A methionine on a β-strand, set among tyrosines and acidic side chains, marked the binding site on this target, a GNAT family N-acetyltransferase from Bacillota. The binder was a 118-residue nanobody, numbered sequentially like the target. All structures and binding effects described here were computed, not measured.

Target sequence: MTELKLKDIIEEDSYNSYEFEIYADGEKVGAANVMAENEDDDHAYVERIDINSGQQNRGYGTDALRQLSDKWYGIEIAPDNPDAQRLYARLGEESSWEDACYIDQGYGVYRI

Starting nanobody: QVQLQESGGGLVQAGGSLRLSCAASGTTRKILIMGWYRQAPGKEREFVATITSIGSTLYADSVKGRFTISRDNAKNTVYLQMNSLKPEDTAVYYCAVYVFGRRSEQYWGQGTQVTVSS

Modelled complex:
């Protein structure tokens, strides 16, 4: 189980960038950067999610992505390697969002 | 309305190189993903390469090591450097972009022909 803590909001012209820290058992285990028009929007893009070295493969990233998806009623994310692609494809298929999965020929962007 | 202008296609001998460019205009919204796809006659359109706004790249296995995707965020332009070209690379190459918004949208260029002769 992770806890997301909003650290900063950076305002841009047509969206905000939300900077989160990710905690497990009171210890910071990672960070995420999320783009959305506002906090109450029903659409967001996860530009970056990182779990600290040595703390990977414990489900922290997956748990954080699910919480972000719950907050924004679905999120978009792009894989940068085949393992991430397989994970995001699986998470998208598990999603109950009506517009949760649009796949650009299996590449590009997943909605989870 | 987003407009995509592709350039750099043409005829080249096997083993040669081409550099494709695609400039996106007509939007102030953030372009999340830029990429290249290709379609050979009688085949389905296939993925070639993508690059995110922070520079993360993904390549099809068939082009890895020979093609390099890059982007210039200031110019909203994506490039594909194609080296060691093979006749199998012959196709119409399409630029595509994915633009962030309330409903994120995908836009496609009209394509540029790449022909690799043996």
């Amino acid at each position: 189980m992770t806890e997301l803590k909003l650290k900063d909001i950076i305002e841009e012209d047509s969206y905000n960038s939300y900077e989160f820290e990710i905690y497990a058992d009171g210890e910071k285990v990672g960070a995420a950067n999320v783009m959305a028009e506002n906090e109450d929007d029903d659409h967001a893009y996860v530009e970056r999610i990182d779990i600290n070295s040595g703390q990977q493969n414990r489900g922290y990233g997956t748990d954080a992505l699910r919480q972000l998806s719950d907050k924004w009623y679905g999120i978009e994310i792009a894989p940068d390697n085949p393992d991430a692609q397989r994970l995001y494809a699986r998470l998208g298929e598990e999603s109950s969002w009506e517009d949760a999965c649009y796949i650009d020929q299996g590449y590009g962007v997943y909605r989870i | 309305q987003v407009q995509l202008q592709e350039s750099g296609g043409g005829l080249v001998q096997a083993g040669g190189s081409l550099r494709l460019s695609c400039a996106a205009s007509g939007t102030t919204r953030k372009i999340l993903i830029m990429g290249w796809y290709r379609q050979a006659p009688g085949k389905e359109r296939e993925f070639v390469a993508t690059i995110t706004s922070i520079g993360s790249t993904l390549y099809a296995d068939s082009v890895k090591g020979r093609f390099t995707i890059s982007r210039d965020n200031a110019k909203n332009t994506v490039y594909l450097q194609m080296n060691s070209l093979k006749p199998e690379d012959t196709a119409v190459y399409y630029c595509a972009v994915y633009v962030f918004g309330r409903r994120s949208e995908q836009y496609w260029g009209q394509g540029t022909q790449v022909t690799v002769s043996s």

In the starting model, the nanobody's CDR1 and CDR3 met over target M35 and Y45, while CDR2 lay against target E47 and R48. This was the current lead until a design bettered it.

When K30->R, E105->K and Q106->R were applied, contact with the target was predicted to weaken. In CDR1, K30 had touched target Y15 and M35 and formed a salt bridge with E47. In CDR3, Q106 had rested on target D104, while E105 had no stable partner. The variant could not be placed reliably, so added positive charge did not guarantee a fit to this acidic surface.

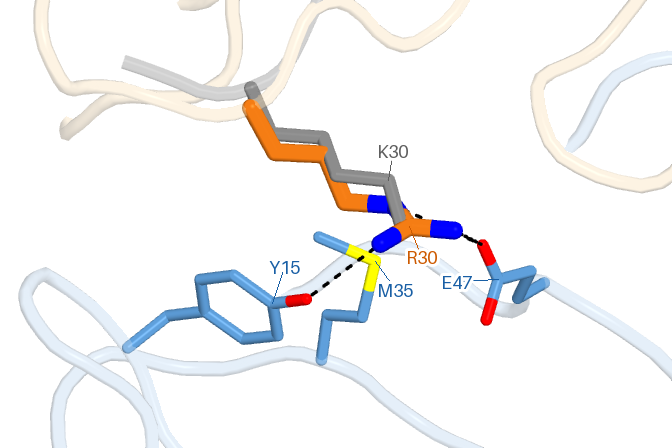
K30->R near target Y15, M35 and E47, with the old side chain gray, the new one orange and target residues blue. These views use one predicted model apiece and draw its polar contacts as dashes; the text follows the consensus of the predictions, so the two can differ.

The binding call for L58->I, F100->T and R102->T was a large predicted loss, with the pose uncertain. CDR2's L58 had been peripheral, but F100 had covered target Y15, M35, A36, H43 and Y45, and R102 had paired with target E37, D41 and D42. Threonine probably replaced neither the broad ring nor the long cation.

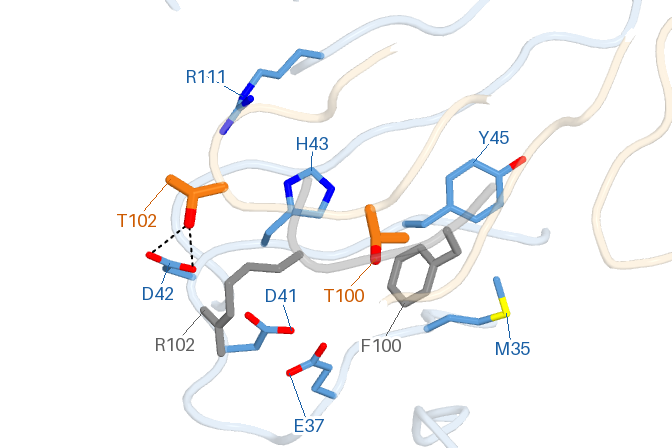
F100->T and R102->T near target M35, E37, D41, D42, H43 and Y45.

Once K30->R, T52->L and S53->K were made, the binder was expected to grip more loosely than the current lead. In CDR2, T52 had grazed target Y45 and A78, and S53 had hydrogen-bonded to target E47. Larger side chains may have crowded that glutamate, though no dependable model showed it.

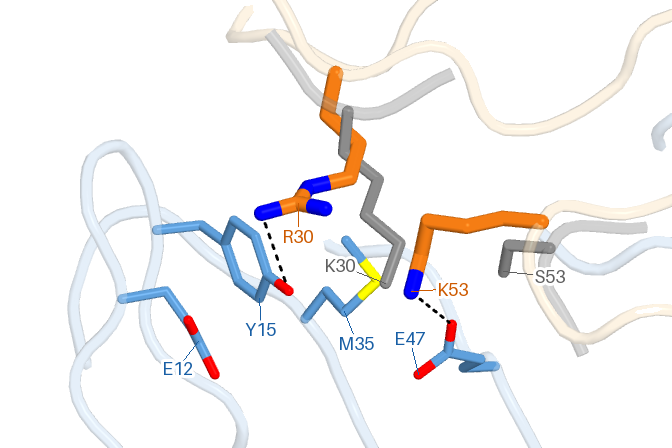
K30->R and S53->K near target Y15, M35 and E47.

With L32->I, I54->Y and F100->I applied, the predicted contact weakened, and the placement was doubtful. L32 had lain on target M35 and Y45, and I54 on target E47 and R48. All the replacements could make nonpolar contacts, so shape may have mattered, particularly the loss of the flat F100 ring.

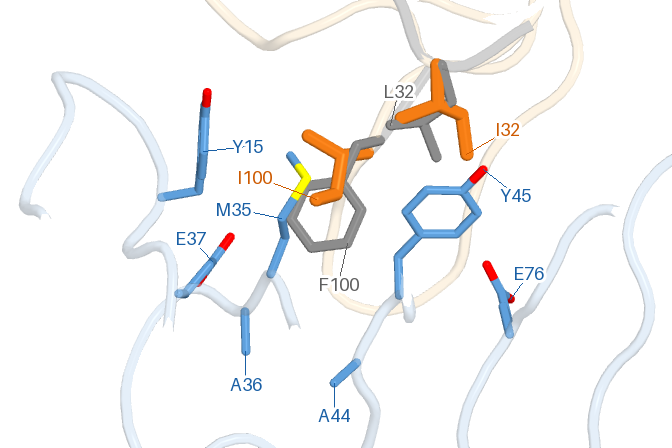
F100->I and L32->I near target Y15, M35, A36 and Y45.

For L32->E, S53->T and S56->A, the computed call was a large loss, without a trustworthy pose. S56 had only brushed target D80. The likelier liability was a carboxylate where leucine had covered target M35 and Y45, close to the acidic E47.

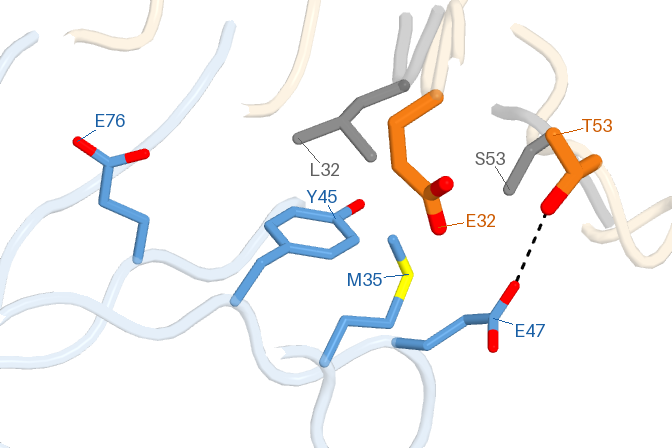
L32->E and S53->T near target M35, Y45, E47 and E76.

After Y98->F, F100->P and R102->T, the expected grip was far looser than the current lead's. Y98 had contacted target V109 and hydrogen-bonded to target E76. CDR3 thus gave up that hydroxyl, the aromatic ring at 100 and the charge at 102 together, and an unresolved pose left their shares unclear.

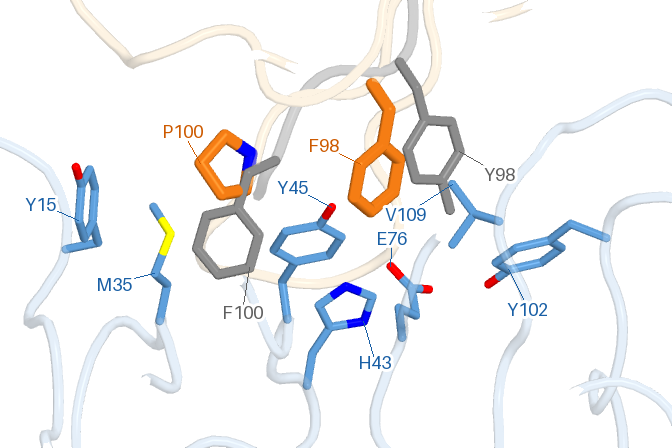
Y98->F and F100->P near target M35, H43, Y45, E76 and V109.

When I54->W was applied alone, contact was predicted to weaken. Isoleucine had rested against both target E47 and R48, whereas tryptophan kept only E47, and the binder's I33 lost its hold on target V109. The bulky indole apparently fitted less well and disturbed packing beyond its own position.

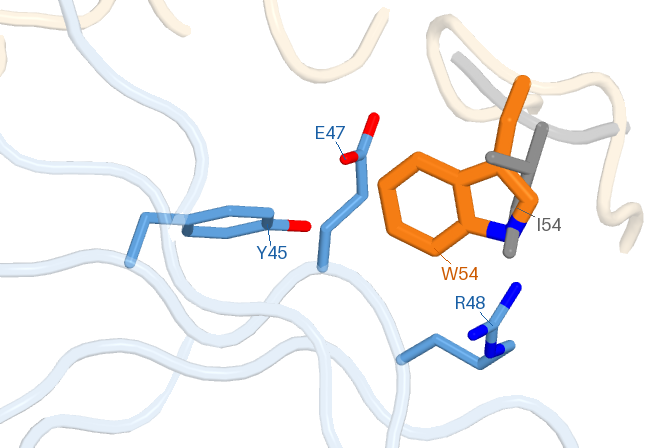
I54->W near target Y45, E47 and R48.

The call for T52->G, S53->N and Y98->R was a predicted loss. N53 preserved the hydrogen bond to target E47, and R98 formed a salt bridge with target E76 while contacting Y102 and V109. G52 gave up threonine's light touch. These contacts did not explain the result, though a looser CDR2 or the cost of desolvating arginine might have.

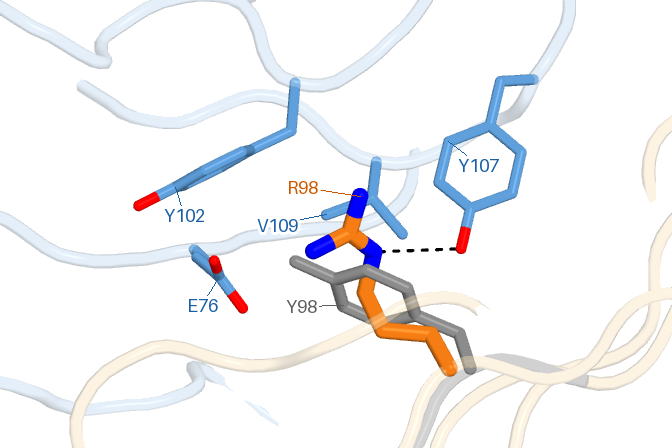
Y98->R near target E76, Y102 and V109.

Once I33->E, S53->N and F100->G were made, the binder was expected to hold far more loosely, and its position became uncertain. N53 had previously kept its hydrogen bond, so suspicion fell on the charge introduced where I33 had met target V109 and on the removal of the F100 side chain.

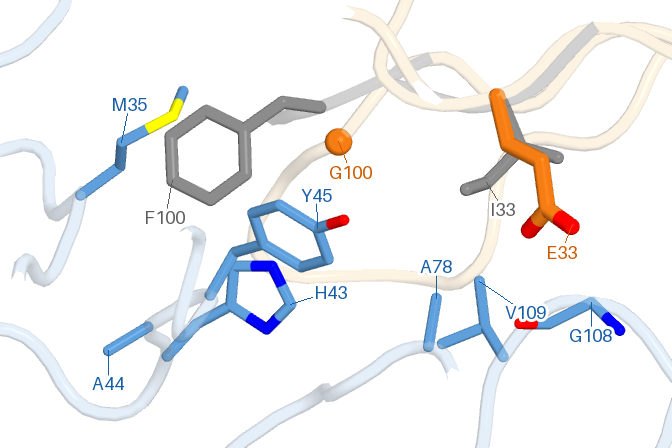
F100->G and I33->E near target M35, H43, Y45 and V109, with the variant laid onto the earlier design's pose.

Applying K30->F, L32->F and I54->T greatly weakened the predicted contact and left no credible pose. Phenylalanine could not reproduce the K30 salt bridge to target E47. A ring at 32 may also have crowded target M35 and Y45, while threonine offered less nonpolar surface than I54.

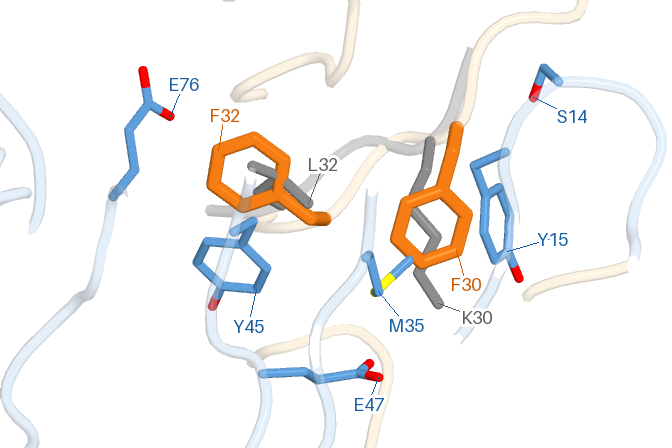
K30->F and L32->F near target Y15, M35, Y45 and E47.

The binding call for Y98->I alone was a predicted gain. Isoleucine gave up the hydrogen bond and packing with target E76 but stayed on V109, and the binder's R103 came to rest on target Y102. A compact hydrophobe seemed to let CDR3 settle better, and the hydroxyl was dispensable in this model. This design became the current lead.

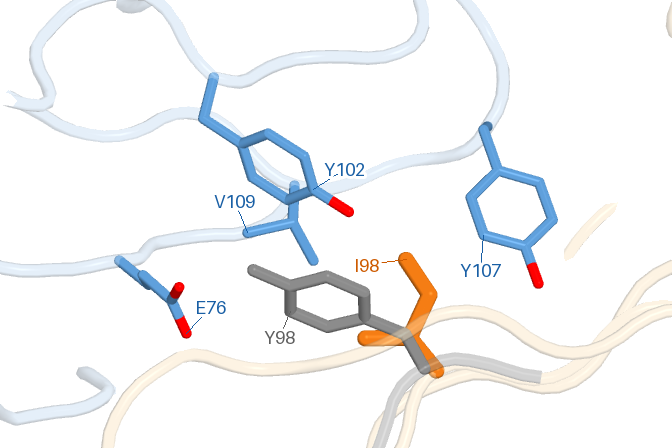
Y98->I near target E76, Y102 and V109.

With L32->I, I33->V and Q106->D made, the expected grip was tighter than the current lead's. I32 kept the contacts with target M35 and Y45, while V33 only skimmed target A78 and V109, where isoleucine had packed. D106 and I98 now lay on target Y102, and R103 left it. Better seating around that tyrosine was a plausible cause, though no substitution could be credited alone. All three were carried forward.

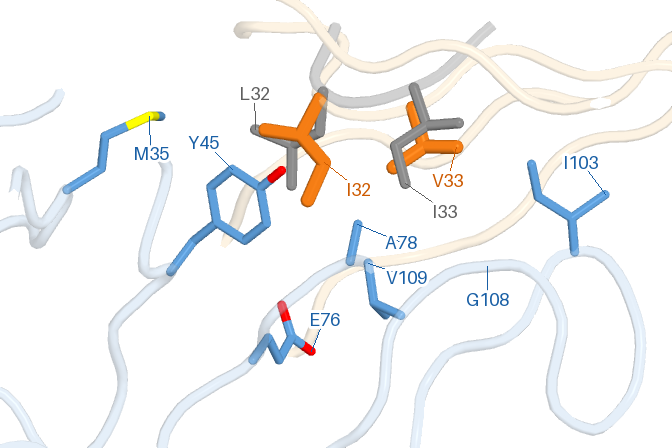
L32->I and I33->V near target M35, Y45, A78 and V109.

When T52->V, S53->G and L58->F were applied, contact was predicted to weaken sharply. V52 remained marginal, and F58 kept target Y107 while exchanging N81 for P82. G53 lost the hydrogen bond to target E47, and D106 came off target Y102. The missing polar anchor may have mattered most.

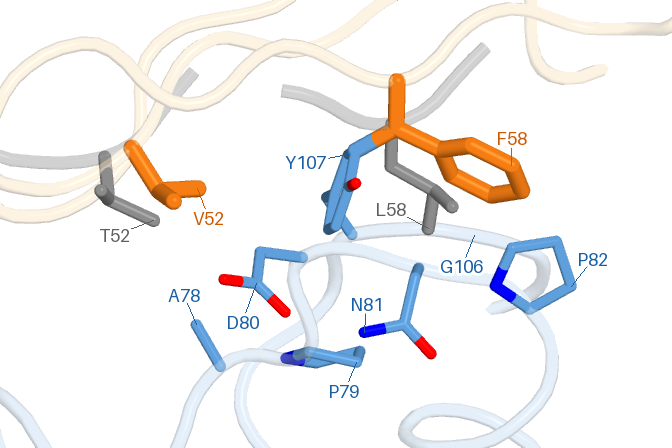
L58->F and T52->V near target A78, D80, N81, P82 and Y107.

For I32->F, I54->T and L58->N, the call was a large computed loss, with no secure placement. Phenylalanine at 32 and threonine at 54 had already appeared together in a poorly scoring design. Here asparagine also replaced the leucine lying on target N81 and Y107, probably thinning CDR2's nonpolar contact further.

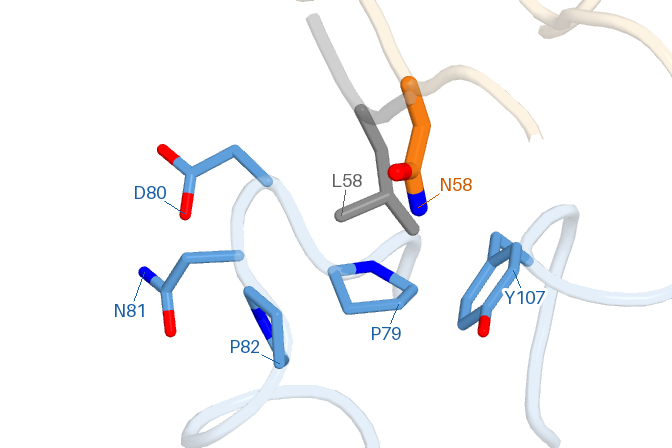
L58->N near target N81, P82 and Y107.

Once V33->T, G101->A and R103->S were made, the binder was expected to grip more loosely. A101 retained the backbone hydrogen bond to target H43, T33 stayed in light contact near target V109, and S103 had no steady partner. The binder's R29 gained a salt bridge to target E37 and F100 reached target A44, but D106 left target Y102. These mixed changes offered no clear explanation.

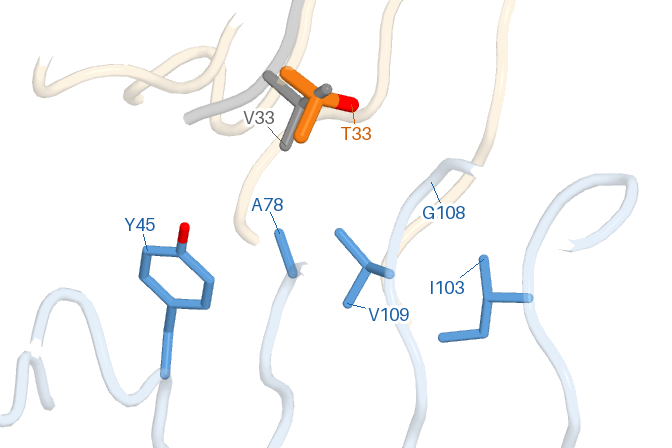
V33->T near target A78, G108 and V109.

With M34->R, I98->Y and F100->Y applied, the predicted contact weakened and the pose shifted. Position 34 made no stable target contact before or after, and Y100 kept the same neighbours as phenylalanine. Y98 retained only target V109, losing isoleucine's contacts with Y102, I103 and G108. V33 closed on V109, but framework Y37 lost target I103. This agreed with the earlier preference for isoleucine at 98.

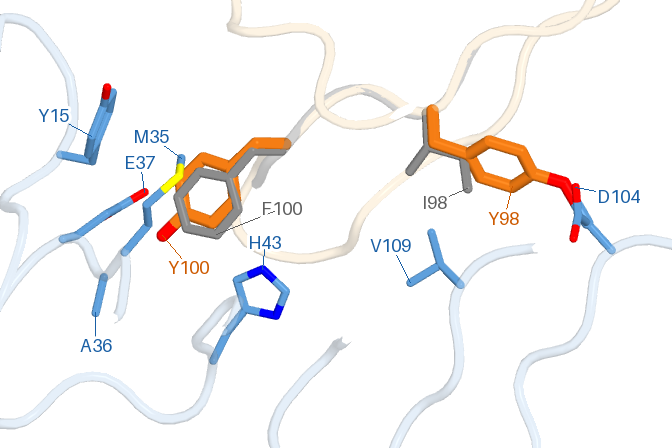
F100->Y and I98->Y near target Y15, M35, H43 and V109.

The binding call for S56->G, S104->D and E105->K was a predicted gain. G56 eased off target D80, and the binder's new D104 lost serine's hydrogen bond to target E76. K105 took up that glutamate in a salt bridge and lay against target Y102. G101 lost its bond to target H43, but R102 packed there, L58 reached target P82, and framework R45 paired with the target's D104. The charge reversal at 105 was a tempting explanation, although it had also featured in the first, weaker design, so context presumably mattered. All three substitutions were kept.

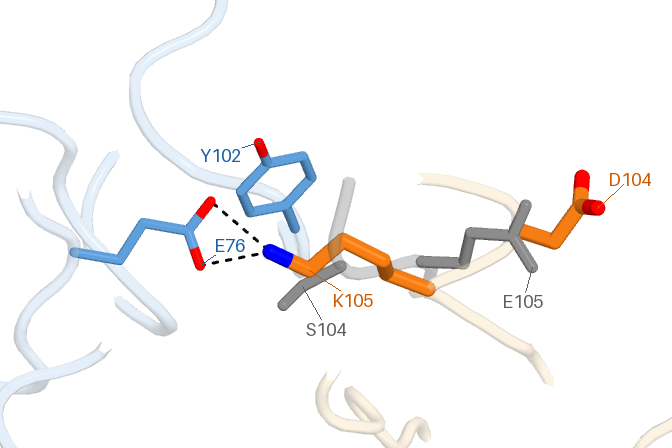
S104->D and E105->K near target E76 and Y102, with the old binder laid onto the new pose.

That design was the best overall, predicted to bind far better than the start and modelled with a confident interface. It carried L32->I, I33->V, S56->G, Y98->I, S104->D, E105->K and Q106->D.

Final nanobody: QVQLQESGGGLVQAGGSLRLSCAASGTTRKIIVMGWYRQAPGKEREFVATITSIGGTLYADSVKGRFTISRDNAKNTVYLQMNSLKPEDTAVYYCAVIVFGRRDKDYWGQGTQVTVSS

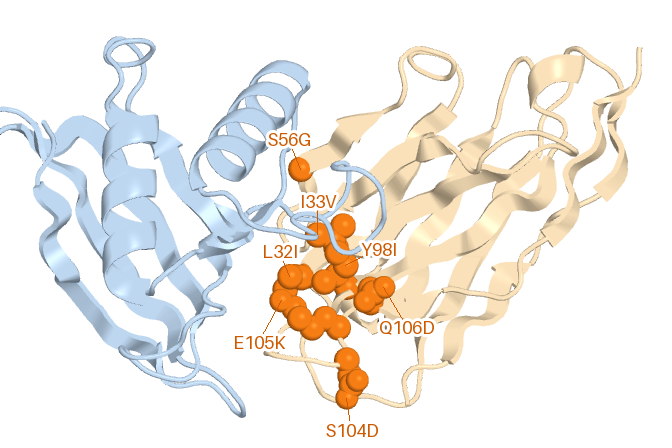
The whole final complex, with the target pale blue, the binder pale orange and side chains that differ from the start as orange spheres.

The predictions favored a nonpolar centre with well-placed charges around it. On the binder, that meant phenylalanine at 100 and a branched aliphatic residue at 32 over target M35 and Y45, and isoleucine at 98 against target Y102, I103, G108 and V109. Framework Y37, F47 and W108 extended the packing across target I103 and Y107.

For the target's acidic groups, the models favored binder K30 and a small hydrogen-bond donor at 53 facing E47, R102 facing D41 and D42, K105 facing E76, and R45 facing D104. Aliphatic side chains at 54 and 58 suited CDR2.

The predictions argued against bulky rings at binder positions 32, 54 and 98, acids at 32 or 33, a smaller residue at 100, and removing the polar groups at 30, 53 or 102. Only tryptophan at 54 and isoleucine at 98 were tested alone, so the other preferences remained inferences from combined substitutions.